The target is a bacterial BON domain-containing protein: MKPLTKLVATMVVLFALTGCQAMTGRTAGENIDDLTITTAVKARLAADKFSTLTRIDVDTVDRVVYLNGVVDSEHEKRRAEDIASLVGNVTKIINNLQVQTQPAPTPQ

The starting binder is a nanobody, numbered sequentially along its chain: DVQLQASGGGSVQAGGSLRLSCVASQNVSDFESLGWYRQVPGSQRERVALILDEDITYAGSVEGRFTISRDNAKNSIYLQMNNLKPEDSAVYYCRAWSPGEYWGQGTQVTVSS

This is the structural model for those sequences.
């Protein structure tokens, strides 16, 4: 179920009101850490030599970074993962990037 | 063909130190990324320390205790591990990437409480 990131602007207001126990069970520092991680990963991806990395969707939950989107090559996919790992306090990276290119030739 | 030889593992009491070494068969400055990873049985391999281009980062669980370094003259990377804890026990692997991923054979680190 991916809509946990759903909606975030609207749900943030609702979470502040309805989720005081569940959503406010974390400290503000923990929520800021996830936002800081997302921002830093996006900034590093945008600064990289591969311009396609600017289109990667980045989400962070409990210091786990999720990379989603489409890149042009396996090189770009692996480099994006390594770039995300440069950000401090990241515990795990889930790389869901898809390589959008013609099917790779059989290596024969 | 790149070969990586890892060494320096062993058994140590909690609070102790170990230094892991990884010698590459070619110039380590040629790699885009160099790092140390570890694996506990039943878990996926996890990043411990990484050099990407010139930037260095650590897993949060080891930051402040572990230091990765590179010696280009000896074609080696190192992981200095201080203040070891039982949860640091794992097989440690060095990794090099340029594009083309290469792994060392691993070296066991065991930390007794």
């Amino acid at each position: 179920m991916k809509p946990l990131t759903k909606l975030v602007a609207t749900m943030v207001v609702l979470f502040a009101l309805t989720g005081c126990q569940a959503m406010t069970g974390r400290t503000a520092g923990e929520n800021i850490d996830d936002l800081t991680i997302t921002t830093a990963v996006k900034a590093r991806l945008a600064a990289d030599k591969f311009s396609t990395l600017t289109r990667i969707d980045v989400d962070t939950v409990d210091r786990v970074v999720y990379l989603n989107g489409v890149v042009d090559s396996e090189h770009e996919k692996r480099r994006a993962e390594d770039i995300a790992s440069l950000v401090g306090n990241v515990t795990k990276i889930i790389n869901n990037l898809q390589v959008q290119t013609q099917p790779a030739p059989t290596p024969q | 063909d790149v070969q990586l030889q890892a060494s320096g593992g062993g058994s140590v009491q909690a609070g102790g130190s170990l230094r892991l070494s990884c010698v590459a068969s070619q110039n380590v400055s040629d790699f885009e990324s160099l790092g140390w990873y570890r694996q506990v049985p039943g878990s996926q391999r996890e990043r411990v320390a990484l050099i990407l281009d010139e930037d260095i980062t650590y897993a949060g669980s080891v930051e402040g205790r572990f230091t990765i370094s590179r010696d280009n003259a000896k074609n080696s990377i190192y992981l200095q591990m201080n203040n070891l804890k039982p949860e640091d026990s794992a097989v440690y692997y060095c990794r090099a990437w340029s594009p083309g991923e290469y792994w060392g054979q691993g070296t066991q680190v065991t930390v007794s409480s």

All structures and binding changes described here are computed predictions, not laboratory measurements.

As a result of D53N, the first variant loses predicted affinity toward the target. In the starting design, Asp53 in CDR2 forms a salt bridge with the target's Arg79, and with Asn there the binder cannot be placed reliably. The amide is similar in size but neutral, which suggests that the charge matters. The starting design remains the reference.

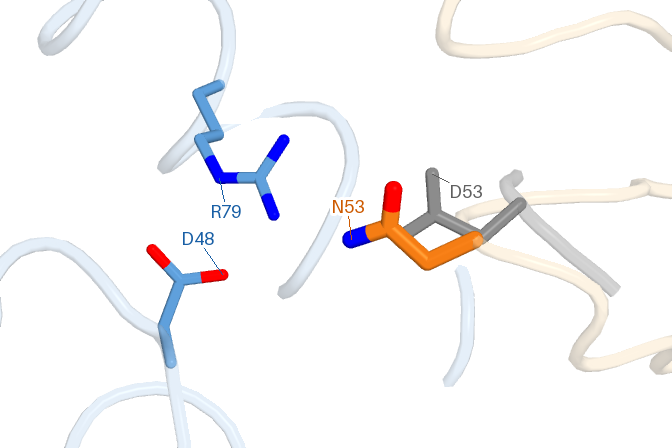
D53N is shown near the target's Asp48 and Arg79, with the old side chain in gray, the new one in orange and target residues in blue. Here and below, any dashes link polar atoms that lie close in one sampled model; a bond that most other predictions lack is treated as absent in the text.

Against the target, the S33R form is predicted to perform worse than the reference. Ser33 in CDR1 only grazes the target's Asp82. Arginine might seem a natural partner for that acid, but the variant has no dependable binding position, perhaps because the long side chain lacks room.

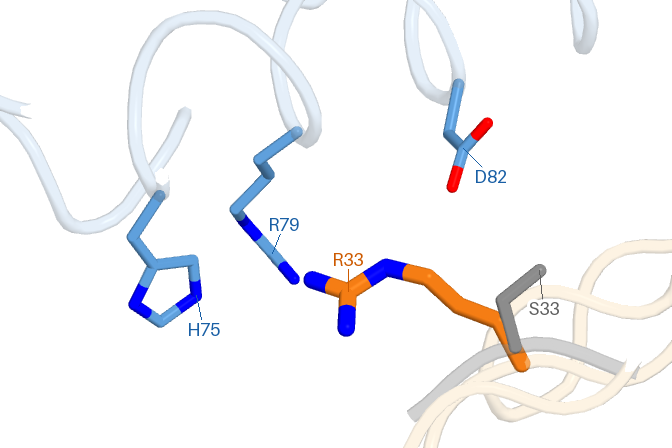
S33R is laid onto the earlier design's pose, beside the target's His75, Arg79 and Asp82.

On this prediction, E101K would make binding little different. Glu101 in CDR3 has a salt bridge to the target's Arg78, whereas Lys101 keeps no consistent contact. That bridge therefore appears dispensable. The swap is not kept.

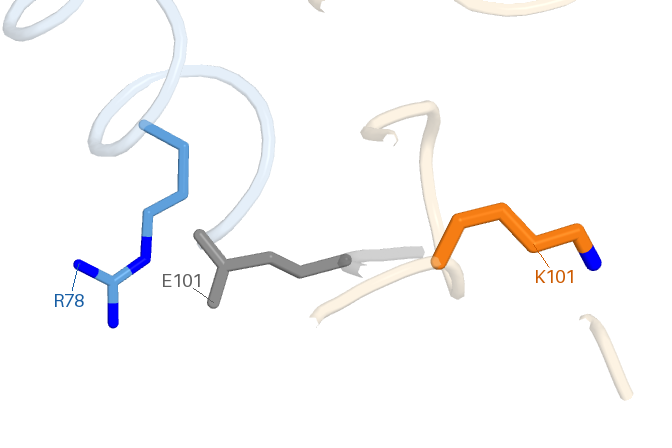
E101K is shown with the target's Arg78.

Following P99E, the modelled complex is far more stable. Pro99 in CDR3 rests against the target's His75, while Glu99 instead makes a backbone hydrogen bond with the target's Arg78. Elsewhere, the binder's Glu32 gains a salt bridge to the target's Lys49, and its Trp97 now lies against the target's Arg79 and hydrogen-bonds to Asp82.

The binder's Arg95 also no longer sits close to the like charge of the target's Arg78. In exchange, Glu101 loses its bridge to that arginine, and the binder's Thr57 loses its hydrogen bond to the target's Leu86 backbone. The gain may owe more to the loop resettling without proline than to the new charge, though this swap cannot separate the two. The variant becomes the reference.

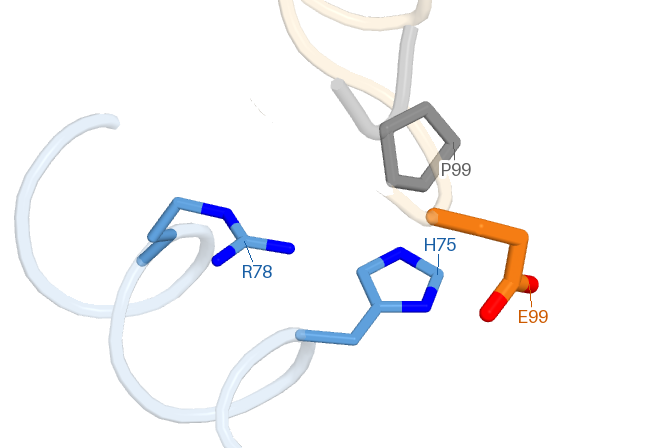
P99E is shown with the target's His75 and Arg78.

Predicted binding, given E101Q, stays about level. The binder's Glu101 now simply leans on the target's Arg78, and Gln101 does the same. As with lysine earlier, the charge here seems to count for little, and the reference keeps Glu101.

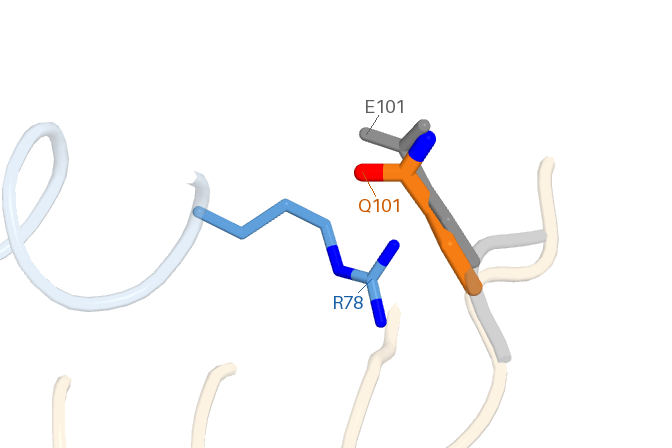
E101Q is shown beside the target's Arg78.

If the binder is given E32T, it is expected to bind far worse. Glu32 in CDR1 forms salt bridges with the target's Lys49 and Arg79, and both touches and hydrogen-bonds to His75. With Thr32, no reliable complex emerges. A short, neutral side chain probably cannot span this basic patch or offset its charge.

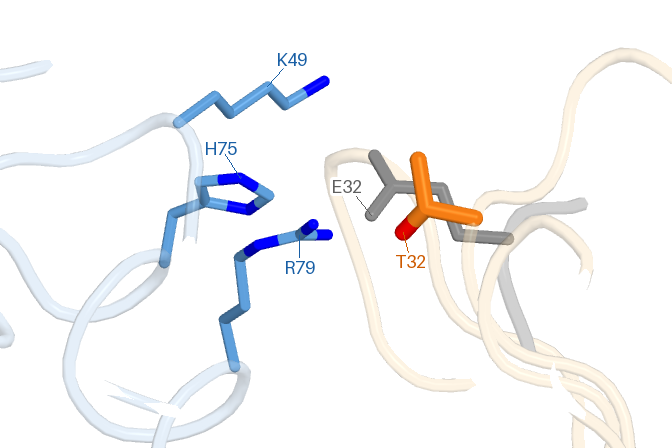
E32T is shown with the target's Lys49, His75 and Arg79.

As a result of R95K, some computed affinity is lost. Arg95 in CDR3 forms a salt bridge with the target's Asp82, but Lys95 holds no lasting contact. Positive charge alone seems insufficient, and the pairing may need the reach and hydrogen-bonding geometry of arginine's guanidinium group.

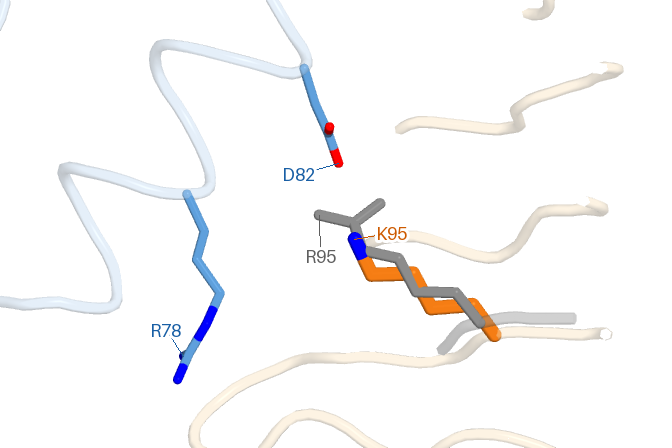
R95K is shown with the target's Arg78 and Asp82.

Against the target, the S98W form performs worse than the reference in the prediction. Ser98 in CDR3 only brushes the target's His75 and Arg78, and the much larger Trp98 does no more. The binder's Glu32 gains some packing against the target's Arg79, so the contacts do not explain the loss.

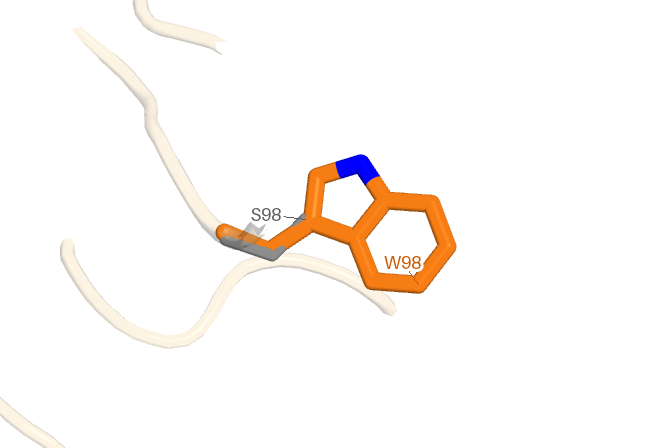
S98W is shown with no target residue near enough to be drawn.

On this prediction, D53N, now made in the reference carrying P99E, would make binding far weaker. The salt bridge from the binder's Asp53 to the target's Arg79 shrinks to a glancing contact with Asn53. A loss in both backgrounds strengthens the case for a negative charge here.

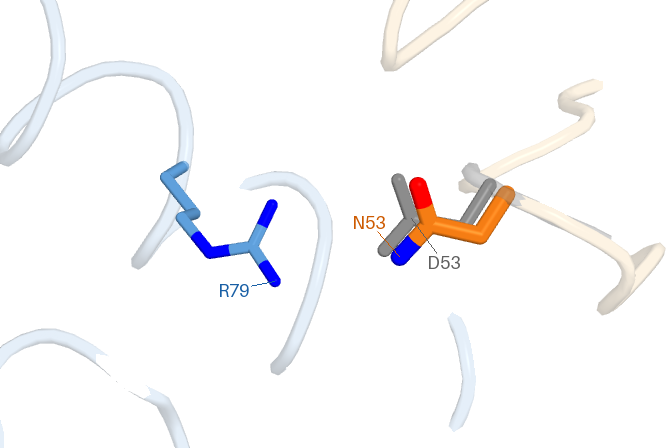
D53N is shown beside the target's Arg79.

Following L52E, the complex is predicted to be far less stable. Leu52 in CDR2 nestles against Asp82, Ile83 and Leu86 on the target's helix, and the Glu52 variant cannot be positioned with any certainty. The likely cost is placing a carboxylate against nonpolar side chains and next to another acid.

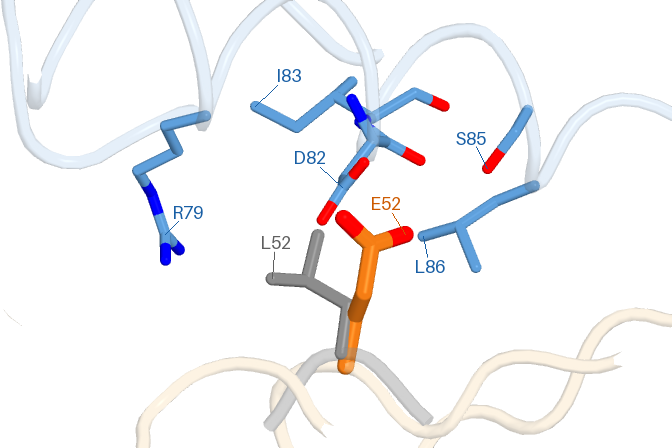
L52E is laid onto the earlier design's pose, with the target's Arg79, Asp82, Ile83, Ser85 and Leu86.

Modelled binding, given R95N, drops sharply. The binder's Arg95 bridges to the target's Asp82, whereas Asn95 hydrogen-bonds to the target's Arg78. Around that arginine, the binder's Glu101 trades packing for a salt bridge and Glu99 loses its backbone hydrogen bond. Both lysine and asparagine give up the Asp82 bridge, and the new polar contacts apparently cannot replace it.

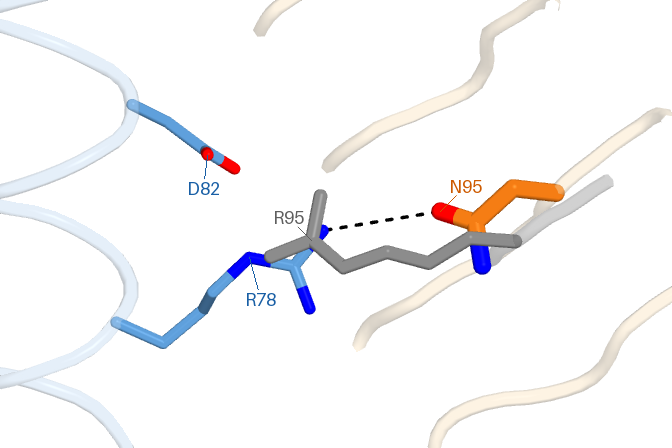
R95N is shown with the target's Arg78 and Asp82.

If the binder is given T57I, it is predicted to bind much worse. Thr57 in CDR2 sits against the target's Ser85 and Leu86 and hydrogen-bonds to the Ser85 backbone. Ile57, lacking a hydroxyl, keeps only the Leu86 contact. Framework Arg47 gains salt bridges to the target's Glu81 and Asp82, but the binder's Glu32 and Leu52 lose hold of the target's Lys49 and Leu86, respectively. The hydroxyl may help keep the whole binder aligned on the helix.

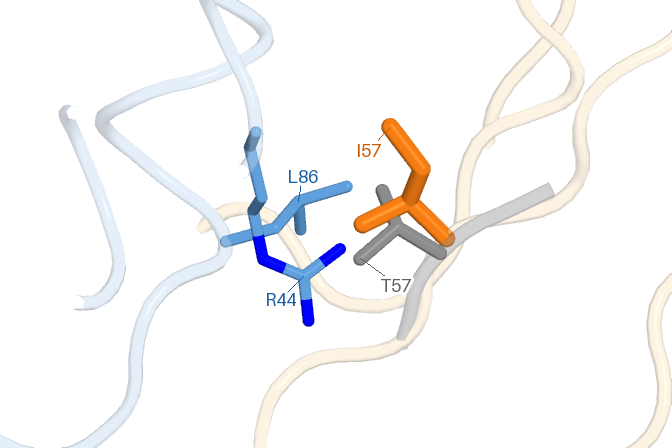
T57I is shown with the old binder laid onto the new pose, near the target's Arg44 and Leu86.

As a result of L52Y, much of the predicted affinity is lost. The fit of the binder's Leu52 against the target's Asp82, Ile83 and Leu86 again gives way to an uncertain placement. Taken with the glutamate result, this suggests a site suited to a moderately sized aliphatic side chain.

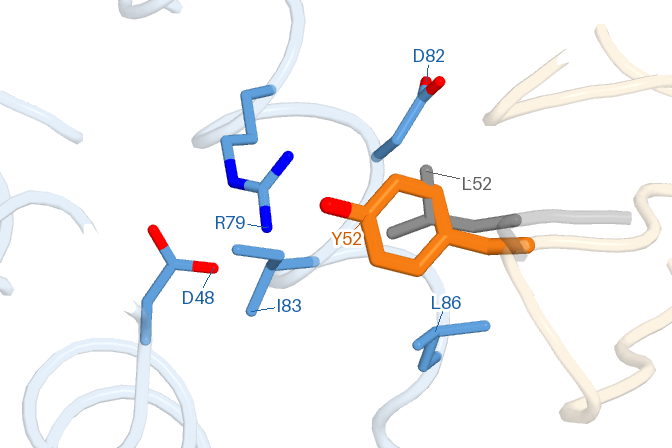
L52Y is shown with the target's Asp48, Arg79, Asp82, Ile83 and Leu86.

Against the target, the L50R form is expected to perform far worse than the reference. Leu50 in CDR2 lies against the target's Asp82, and Arg50 yields no trustworthy arrangement of the complex. That acid already pairs with the binder's Arg95, so another arginine may bring crowding and repulsion.

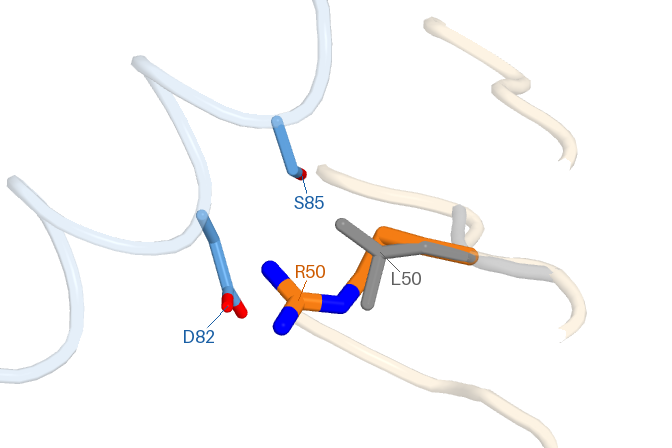
L50R is laid onto the earlier design's pose, beside the target's Asp82 and Ser85.

On this prediction, W97L would make binding stronger. Trp97 in CDR3 contacts the target's His75, Arg78, Arg79 and Asp82, with a hydrogen bond to the last. Leu97 lets go of Asp82 and keeps the rest. The binder's Ser98 gains a backbone hydrogen bond with His75 and its Glu32 settles against Arg79, while Glu99 loses its backbone bond with Arg78. The smaller side chain may let its neighbours seat better. This variant becomes the reference, carrying W97L+P99E.

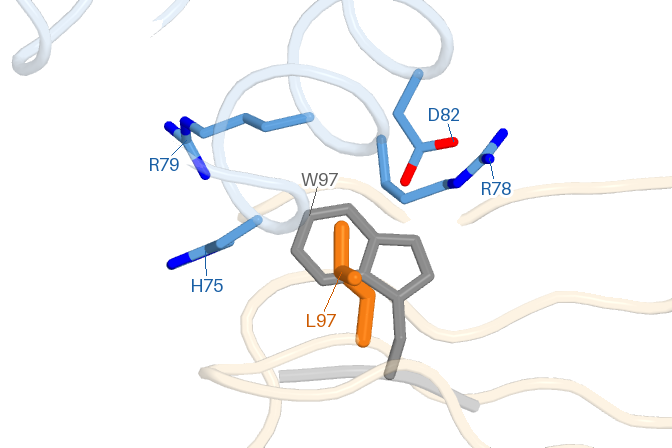
W97L is shown with the target's His75, Arg78, Arg79 and Asp82.

Following S33K, the computed complex is far less stable. In the current reference, the binder's Ser33 hydrogen-bonds to the target's Asp82, and with Lys33 the binding position becomes unclear. As with arginine here, a complementary charge does not seem to make up for extra length.

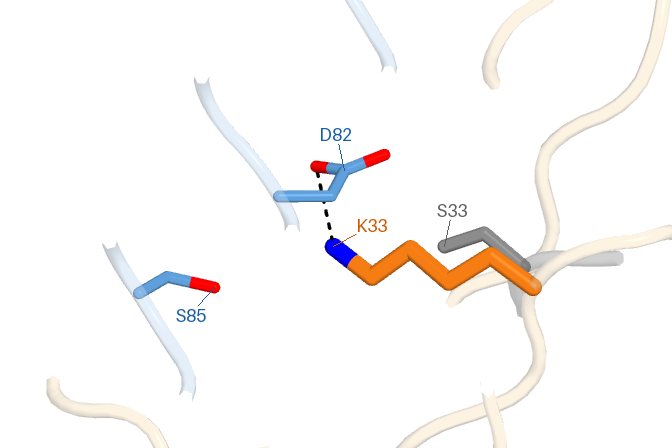
S33K is shown with the target's Asp82 and Ser85.

Predicted binding, given S33Y, drops steeply. The binder's Tyr33 presses against the target's Asp82 without the hydrogen bond that serine makes. The binder's Leu50 shifts from Asp82 to the target's Leu86, its Thr57 loses the bond to the Ser85 backbone, and its Leu97 leaves Arg79. Its Asp53 also comes close to the like-charged Asp48 of the target. The ring probably pushes the interface out of alignment, consistent with every larger residue tried here faring worse.

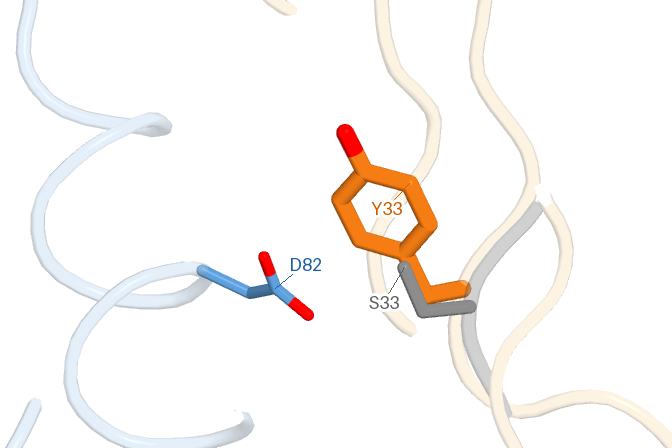
S33Y is shown beside the target's Asp82.

The best design overall carries W97L+P99E, has a confidently modelled interface and is predicted to bind far better than the start: DVQLQASGGGSVQAGGSLRLSCVASQNVSDFESLGWYRQVPGSQRERVALILDEDITYAGSVEGRFTISRDNAKNSIYLQMNNLKPEDSAVYYCRALSEGEYWGQGTQVTVSS

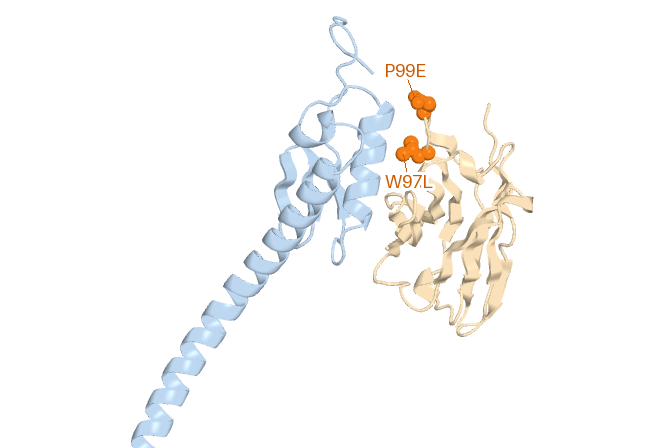
The whole final complex is shown with the target in pale blue, the binder in pale orange and the side chains changed by W97L+P99E as orange spheres.

The predictions favor a binder that follows the changing chemistry of the target's helix from His75 to Leu86. The basic patch calls for acids at binder positions 32 and 53, with Glu32 reaching the target's Lys49, His75 and Arg79, and Asp53 pairing with Arg79. The target's Asp82 is best served by the binder's Arg95, a small Ser33 and Leu50. Farther along, the binder's Leu52 covers the target's Ile83 and Leu86, and its Thr57 hydrogen-bonds to the Ser85 backbone. The binder's Asp55 bridges to the target's Arg44, though no variant tests its importance.

In CDR3, the predictions favor leucine over tryptophan at 97 and glutamate over proline at 99, even though Glu99 has no steady target contact in the final complex. Position 101 tolerates changes in charge. The swaps to avoid are those that neutralize 32 or 53, enlarge 33 or 98, put arginine at 50, bring an acid or an aromatic ring to 52, remove the hydroxyl at 57, or replace Arg95, even with lysine.